# An antibody Fv against a Nocardia phosphopantetheine-binding protein

The target is a phosphopantetheine-binding protein from Nocardia: MSERSLSGTAAETIVREALRGFADEAQIRGIEPDEPIREILELDSIDYLTFVERVSAALGERIDEEQYPPVATIRSWTQLVGEMGGGPGDQAPADGDR

The starting Fv, numbered sequentially along each chain: VH: QVQLQESGPGLVKPSETLSLTCTVSGGSSPDDVELWGWIRQPPGKGLEWIGSILNGRTTFYNPSLKSRVTISVDTSKNQFSLKMNSMTAADTAVYYCARETFRYYFSDSERRKELKSYWGQGTLVTVSS VL: QSALTQPPSVSGAPGQRVAISCTGSSANIGAGNSVHWYQQLPRTAPKLLIYGNSNRASGVPDRFSGSQSGTSASLVITGLQPEDEADYFCQSVEFIDQNAVFGTGTKVTVL

All structures and binding outcomes here come from computation, not experiment.

## The VH loops and the target's acidic residues

Round 1 applies VH T58H/F106Y/K113E to the starting design, the first template. VH Thr58 hydrogen-bonds to target Glu53, VH Phe106 rests against Phe22 and Ala23, and VH Lys113 forms salt bridges with Asp44 and Asp47 (residues without a VH or VL label are the target's). The combination appears to impair predicted binding severely. No reliable pose emerges, but a glutamate facing aspartates is a plausible source of repulsion.

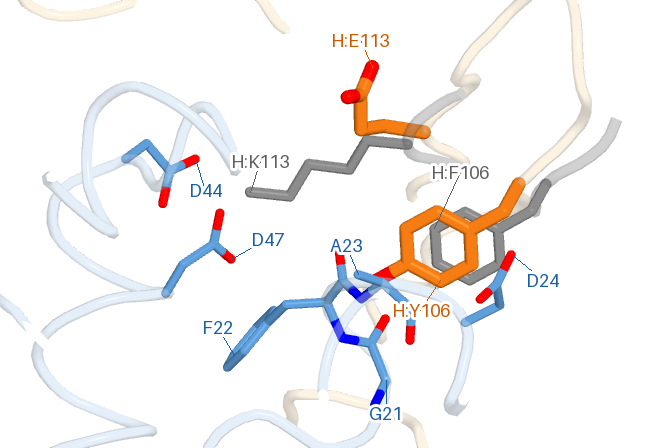
VH F106Y/K113E laid onto the template's pose near Phe22, Asp44 and Asp47, with old side chains gray, new ones orange and target residues blue. Throughout, dashed lines are the polar contacts of just the one model drawn; a bond that most other predictions lack is treated as absent in the text.

Round 2 combines VH R57V/T58G with VL V93S. VH Arg57 lies against Glu53 and Ala57, next to the hydrogen bond from VH Thr58, while VL Val93 has no stable partner. The mutations seem to diminish modelled affinity sharply. The pose is uncertain, though removing neighboring polar side chains may leave Glu53 poorly satisfied.

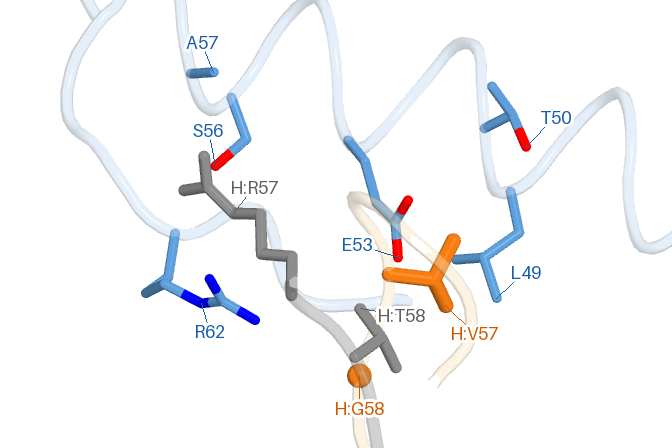
VH R57V/T58G laid onto the template's pose near Glu53 and Ala57.

Round 3 tests VH L54P/Y104W with VL F95M. VH Leu54 contacts Ile46, Leu49 and Glu53, VH Tyr104 meets Phe22 and hydrogen-bonds to Asp47, and VL Phe95 grazes Ser45. The variant is predicted to be a far worse binder than the template. It cannot be placed with confidence; proline could distort CDR-H2, and tryptophan lacks tyrosine's hydroxyl.

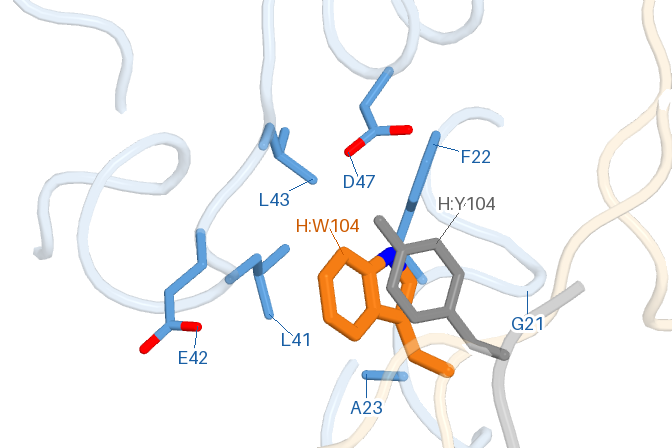
VH Y104W near Phe22 and Asp47.

## Around Ile46, Leu49 and Phe22

Round 4 pairs VH T58S with VL Q98M, replacing the threonine bonded to Glu53 and a glutamine lying against Ile46. The pair appears to impair computed binding. VH Ser58 still bonds to Glu53, and VL Met98 reaches both Ile46 and Leu49. VH Phe102 gains Ile46 as VH Leu54 loses it, and VH Asp31 leaves Gly21. These exchanges do not clearly explain the decline.

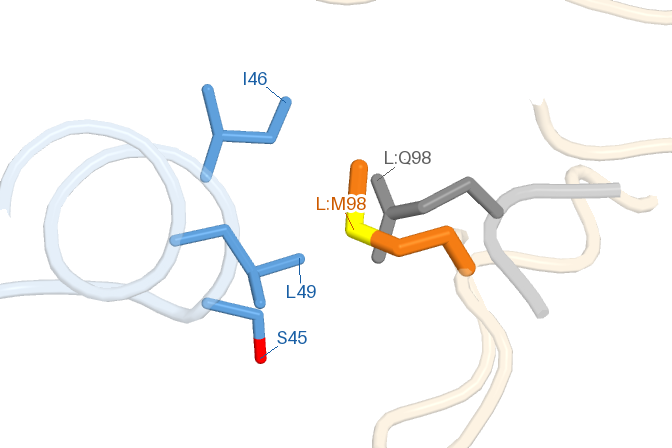
VL Q98M beside Ser45, Ile46 and Leu49.

Round 5 introduces VH D31V/L54V/F106I. The original residues touch Gly21, the helix around Leu49, and the Phe22 loop, respectively. The set seems to diminish predicted affinity greatly. No dependable pose is found, but the smaller, branched replacements at VH 54 and 106 may cover those surfaces poorly.

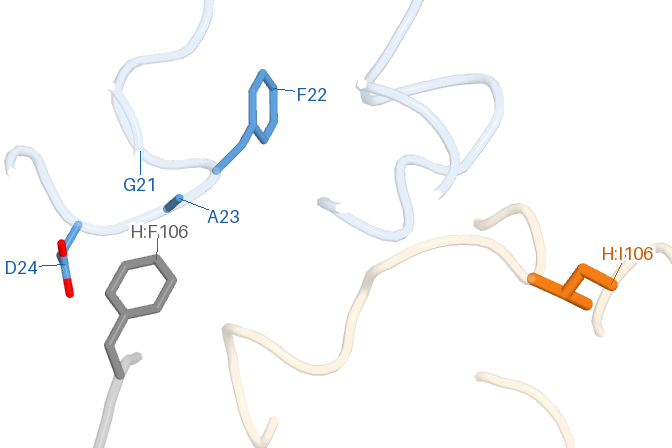
VH F106I laid onto the template's pose near Phe22 and Ala23.

Round 6 makes VH L54I/R57Y/F106Y, altering the leucine against Leu49, the arginine beside Glu53 and the ring against Phe22. This variant is a worse binder than the template in the model. Its placement is unresolved, so contacts offer no explanation, even though two mutations are conservative.

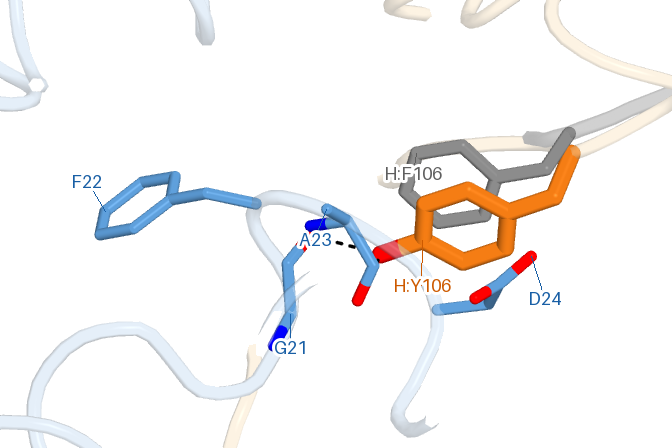
VH F106Y near Gly21, Phe22 and Ala23.

## CDR-L3 and its VH neighbors

Round 7 joins VH W36L/R111I to VL I96T. Of the old residues, only VH Arg111 holds a steady contact, a hydrogen bond to the Leu41 backbone. The combination appears to improve predicted binding and becomes the template. That bond disappears, but VL Thr96 settles against Ser45, and VH Val33 and Phe102 gain Ile46. Better burial of this hydrophobic residue may be the benefit, although no single mutation can be credited.

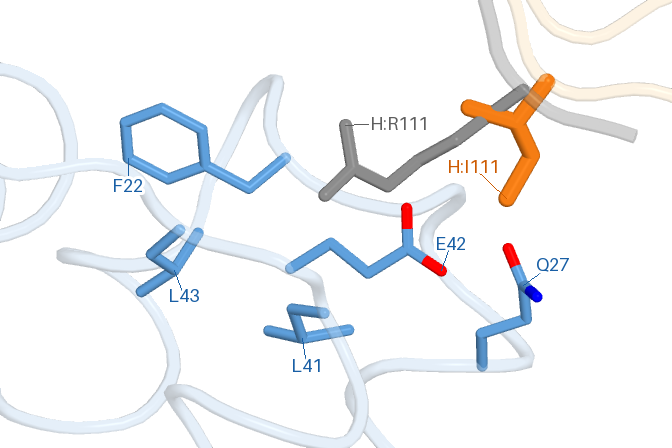
VH R111I near Phe22 and Leu41.

Round 8 couples VH F60P with the reversion VL T96I, changing residues that contact Leu49 and Ser45, respectively. The pair seems to diminish computed affinity sharply. The Fv adopts a different pose, with VH Pro60 disengaged and VL Ile96 against Ile14 and Glu17. Losing the ring over Leu49 may help dislodge it.

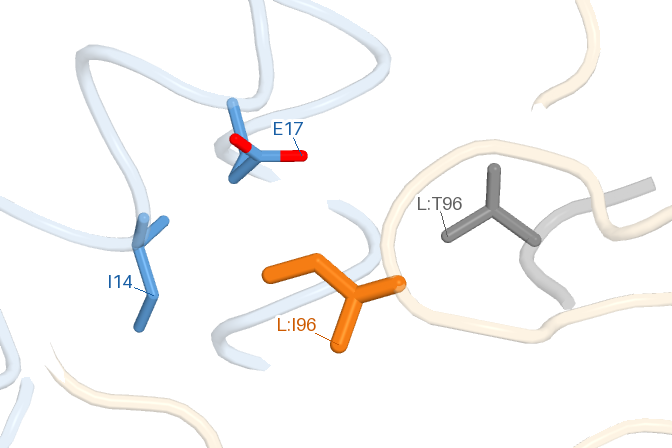
VL T96I near Ile14 and Glu17, with the old binder laid onto the new pose.

Round 9 tests VH F102L/Y104M with VL E94N. VH Phe102 covers Ile46, VH Tyr104 touches Gly21 and Phe22 and bonds to Asp47, and VL Glu94 bonds to Ser45. The variant is expected to bind far worse than the template. VH Met104 keeps the loop contacts without the hydrogen bond, while VH Leu102 and VL Asn94 merely brush the target. VH Lys113 also trades its Asp44 salt bridge for a bond to the Glu42 backbone. Weakened polar anchoring and a more exposed Ile46 probably both matter.

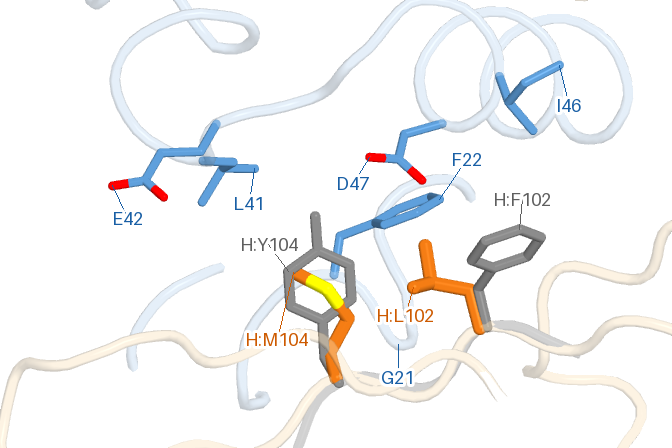
VH F102L/Y104M near Phe22, Ile46 and Asp47.

Round 10 makes VL N33D/V93A, at positions with no persistent target contact. The pair appears to improve modelled binding and is carried forward. VL Asp33 remains free and VL Ala93 only skims Ser45, but the pose shifts. VH Asn55 gains contact with Glu53, VH Phe106 with Gly21 and VH Ile111 with Phe22, while VH Val33 withdraws. The benefit is probably indirect, through reseating of the Fv.

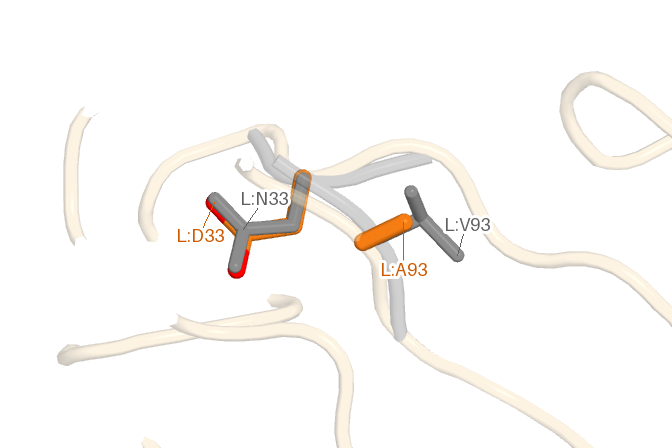
VL N33D/V93A, with the old binder laid onto the new pose and no target residue close enough to draw.

## CDR-H2 and the Leu49 helix

Round 11 introduces VH L35I/L54D/F60G. VH Leu35 has no regular partner, VH Leu54 touches Leu49, and VH Phe60 spans Leu49 and Glu65. The set seems to diminish predicted affinity drastically. No trustworthy pose results, but the mutations would strip hydrophobic cover from Leu49 and bring a negative charge toward Glu53.

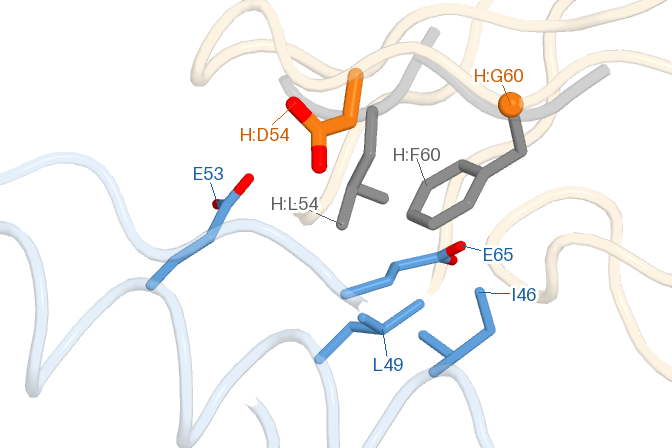
VH L54D/F60G laid onto the template's pose near Leu49, Glu53 and Glu65.

Round 12 applies VH L54Y/Y104N to the leucine against Leu49 and the tyrosine that meets Phe22 and bonds to Asp47. The variant is computed to be a much worse binder than the template. VH Tyr54 contacts Leu49 and Glu53 and hydrogen-bonds to Thr50, but VH Asn104 loses hold of the target, and VL Asp97 comes near the like-charged Glu65. The loss at VH 104 may outweigh anything the new ring offers.

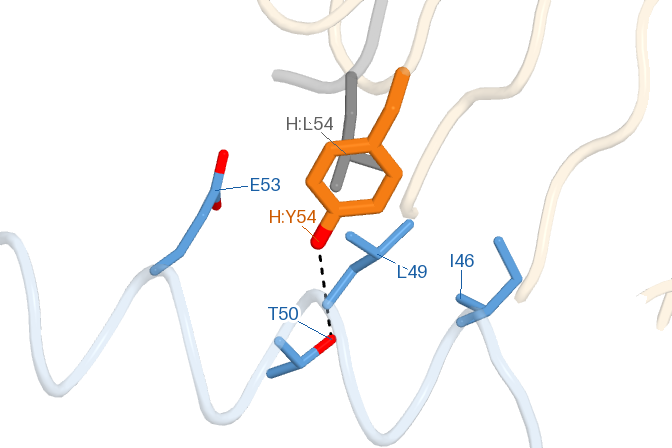
VH L54Y beside Leu49, Thr50 and Glu53.

Round 13 combines VH L54F/I111N with VL D97T. VH Leu54 touches Leu49, VH Ile111 touches Phe22, and VL Asp97 has no lasting contact. The combination appears to improve predicted binding and becomes the template. VH Phe54 spreads across Leu49, Thr50 and Glu53, and neutral VL Thr97 grazes Glu65. As the pose shifts, VH Asn111 disengages and VH Arg112 meets Phe22, bonds to the Leu41 backbone and forms a salt bridge with Asp47. Broader packing and better charge matching plausibly outweigh the contacts that VL Glu94 and Phe95 give up around Arg38 and Ser45.

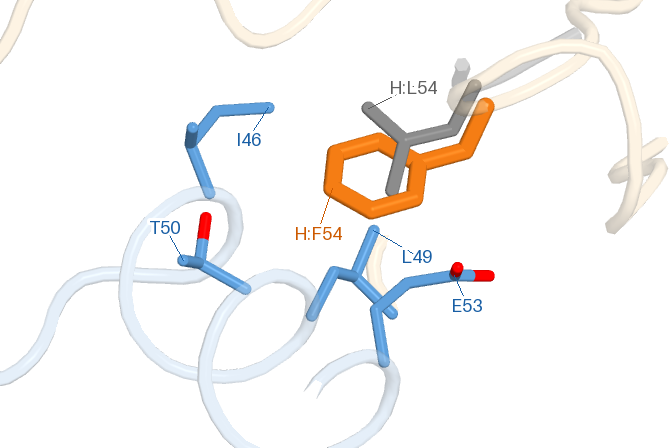
VH L54F beside Leu49, Thr50 and Glu53.

## The aromatic contacts and the rim

Round 14 tests VH F102Y/F106M with VL T97V. VH Phe102 lies against Ile46, VH Phe106 against Gly21 and Phe22, and VL Thr97 lightly against Glu65. The mutations seem to diminish modelled affinity. VH Tyr102 and VL Val97 preserve their contacts, but VH Met106 keeps only Gly21, and VL Asp33 loses packing with Ser45. Reduced cover of Phe22 is a likely contributor.

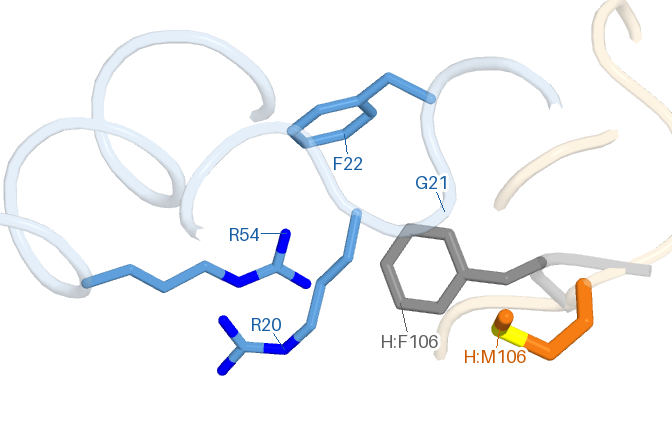
VH F106M near Gly21 and Phe22.

Round 15 joins VH R57V/D108S to VL Q98M. VH Arg57 now forms a salt bridge with Glu53 and a backbone hydrogen bond with Arg62, VH Asp108 is unengaged, and VL Gln98 touches Ser45 and Leu49. The variant is predicted to bind about as well as the template, which is retained. VH Val57 simply leans on Arg62, while VL Met98 extends to Tyr68. Added packing may offset the lost salt bridge, or that bridge may contribute little.

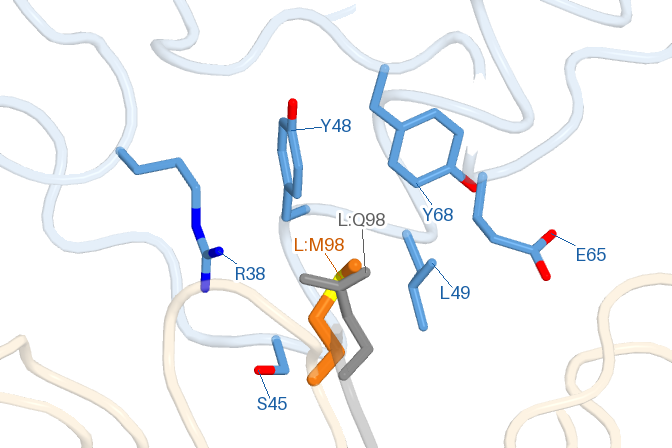
VL Q98M near Ser45, Leu49 and Tyr68.

Round 16 makes VH R57L/Y104H, replacing the arginine paired with Glu53 and a tyrosine that rests on Phe22 and bonds to Asp47 and Thr50. The pair appears to impair computed binding. VH Leu57 only brushes Arg62, and VH His104 retains the Thr50 bond but not the Asp47 one. VH Phe54 loses Glu53, and VH Arg112 loses Phe22 and Leu41. Since round 15 tolerates removing VH Arg57, the shorter histidine is the likelier cause.

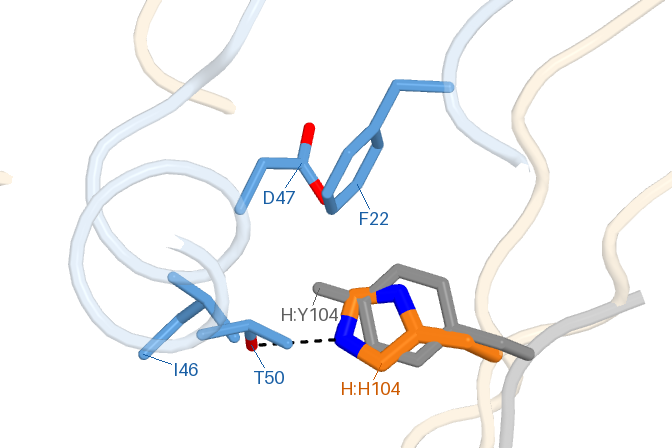
VH Y104H near Phe22, Asp47 and Thr50.

Round 17 combines VH F54W with VL G32A/F95K. VH Phe54 covers Leu49, Thr50 and Glu53, VL Gly32 skims Asp44, and VL Phe95 lies against Arg38, with a backbone hydrogen bond. The set seems to diminish predicted affinity. VH Trp54 exchanges Glu53 for Ile46, VL Ala32 changes little, and VL Lys95 keeps Arg38 while adding a salt bridge to Glu39. The contacts give no clear reason, though the bulkier ring may fit less well.

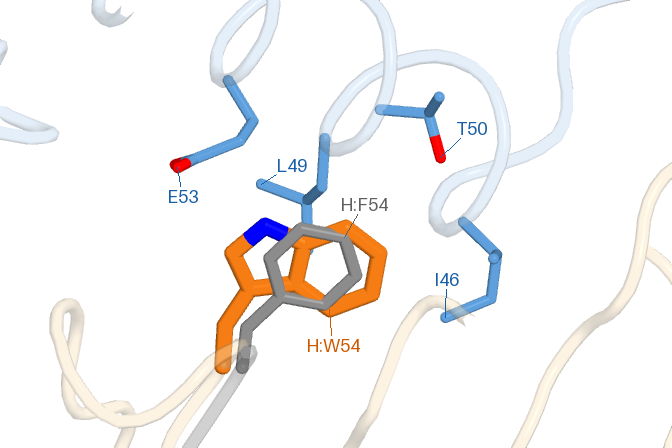
VH F54W beside Ile46, Leu49 and Thr50.

## The whole interface

The best design comes from round 13 and carries VH W36L/L54F/R111N and VL N33D/V93A/I96T/D97T. It has a confidently modelled interface and is predicted to bind far better than the starting Fv.

Its sequence is: VH: QVQLQESGPGLVKPSETLSLTCTVSGGSSPDDVELLGWIRQPPGKGLEWIGSIFNGRTTFYNPSLKSRVTISVDTSKNQFSLKMNSMTAADTAVYYCARETFRYYFSDSENRKELKSYWGQGTLVTVSS VL: QSALTQPPSVSGAPGQRVAISCTGSSANIGAGDSVHWYQQLPRTAPKLLIYGNSNRASGVPDRFSGSQSGTSASLVITGLQPEDEADYFCQSAEFTTQNAVFGTGTKVTVL

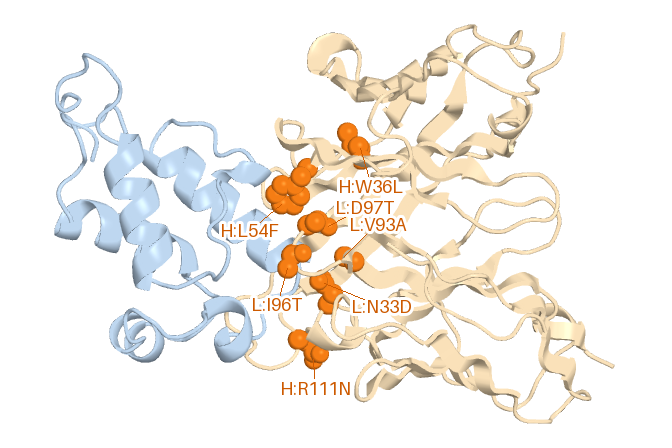
The final complex, with the target pale blue, the binder pale orange and side chains that differ from the start as orange spheres.

The predictions favor aromatic cover of the target's hydrophobic residues: phenylalanines at VH 54 and 60 over Leu49, at VH 102 over Ile46, and at VH 106 over Gly21 and Phe22. They favor tyrosine at VH 104, whose ring meets Phe22 while its hydroxyl can bond to Asp47 and Thr50. Positive side chains at VH 112 and 113 suit the acidic patch of Asp44 and Asp47. On the VL side, Asp33 and Ser34 supply polar partners for Ser45 and Asp44, Phe95 meets Arg38, and Gln98 lies against Ser45 and Leu49. The salt bridge from VH Arg57 to Glu53 looks more negotiable.

The predictions disfavor acidic residues at VH 54 or 113, proline in CDR-H2, and replacing the rings at VH 60, 104 or 106. Because every round changes several residues, these preferences are inferences from combinations.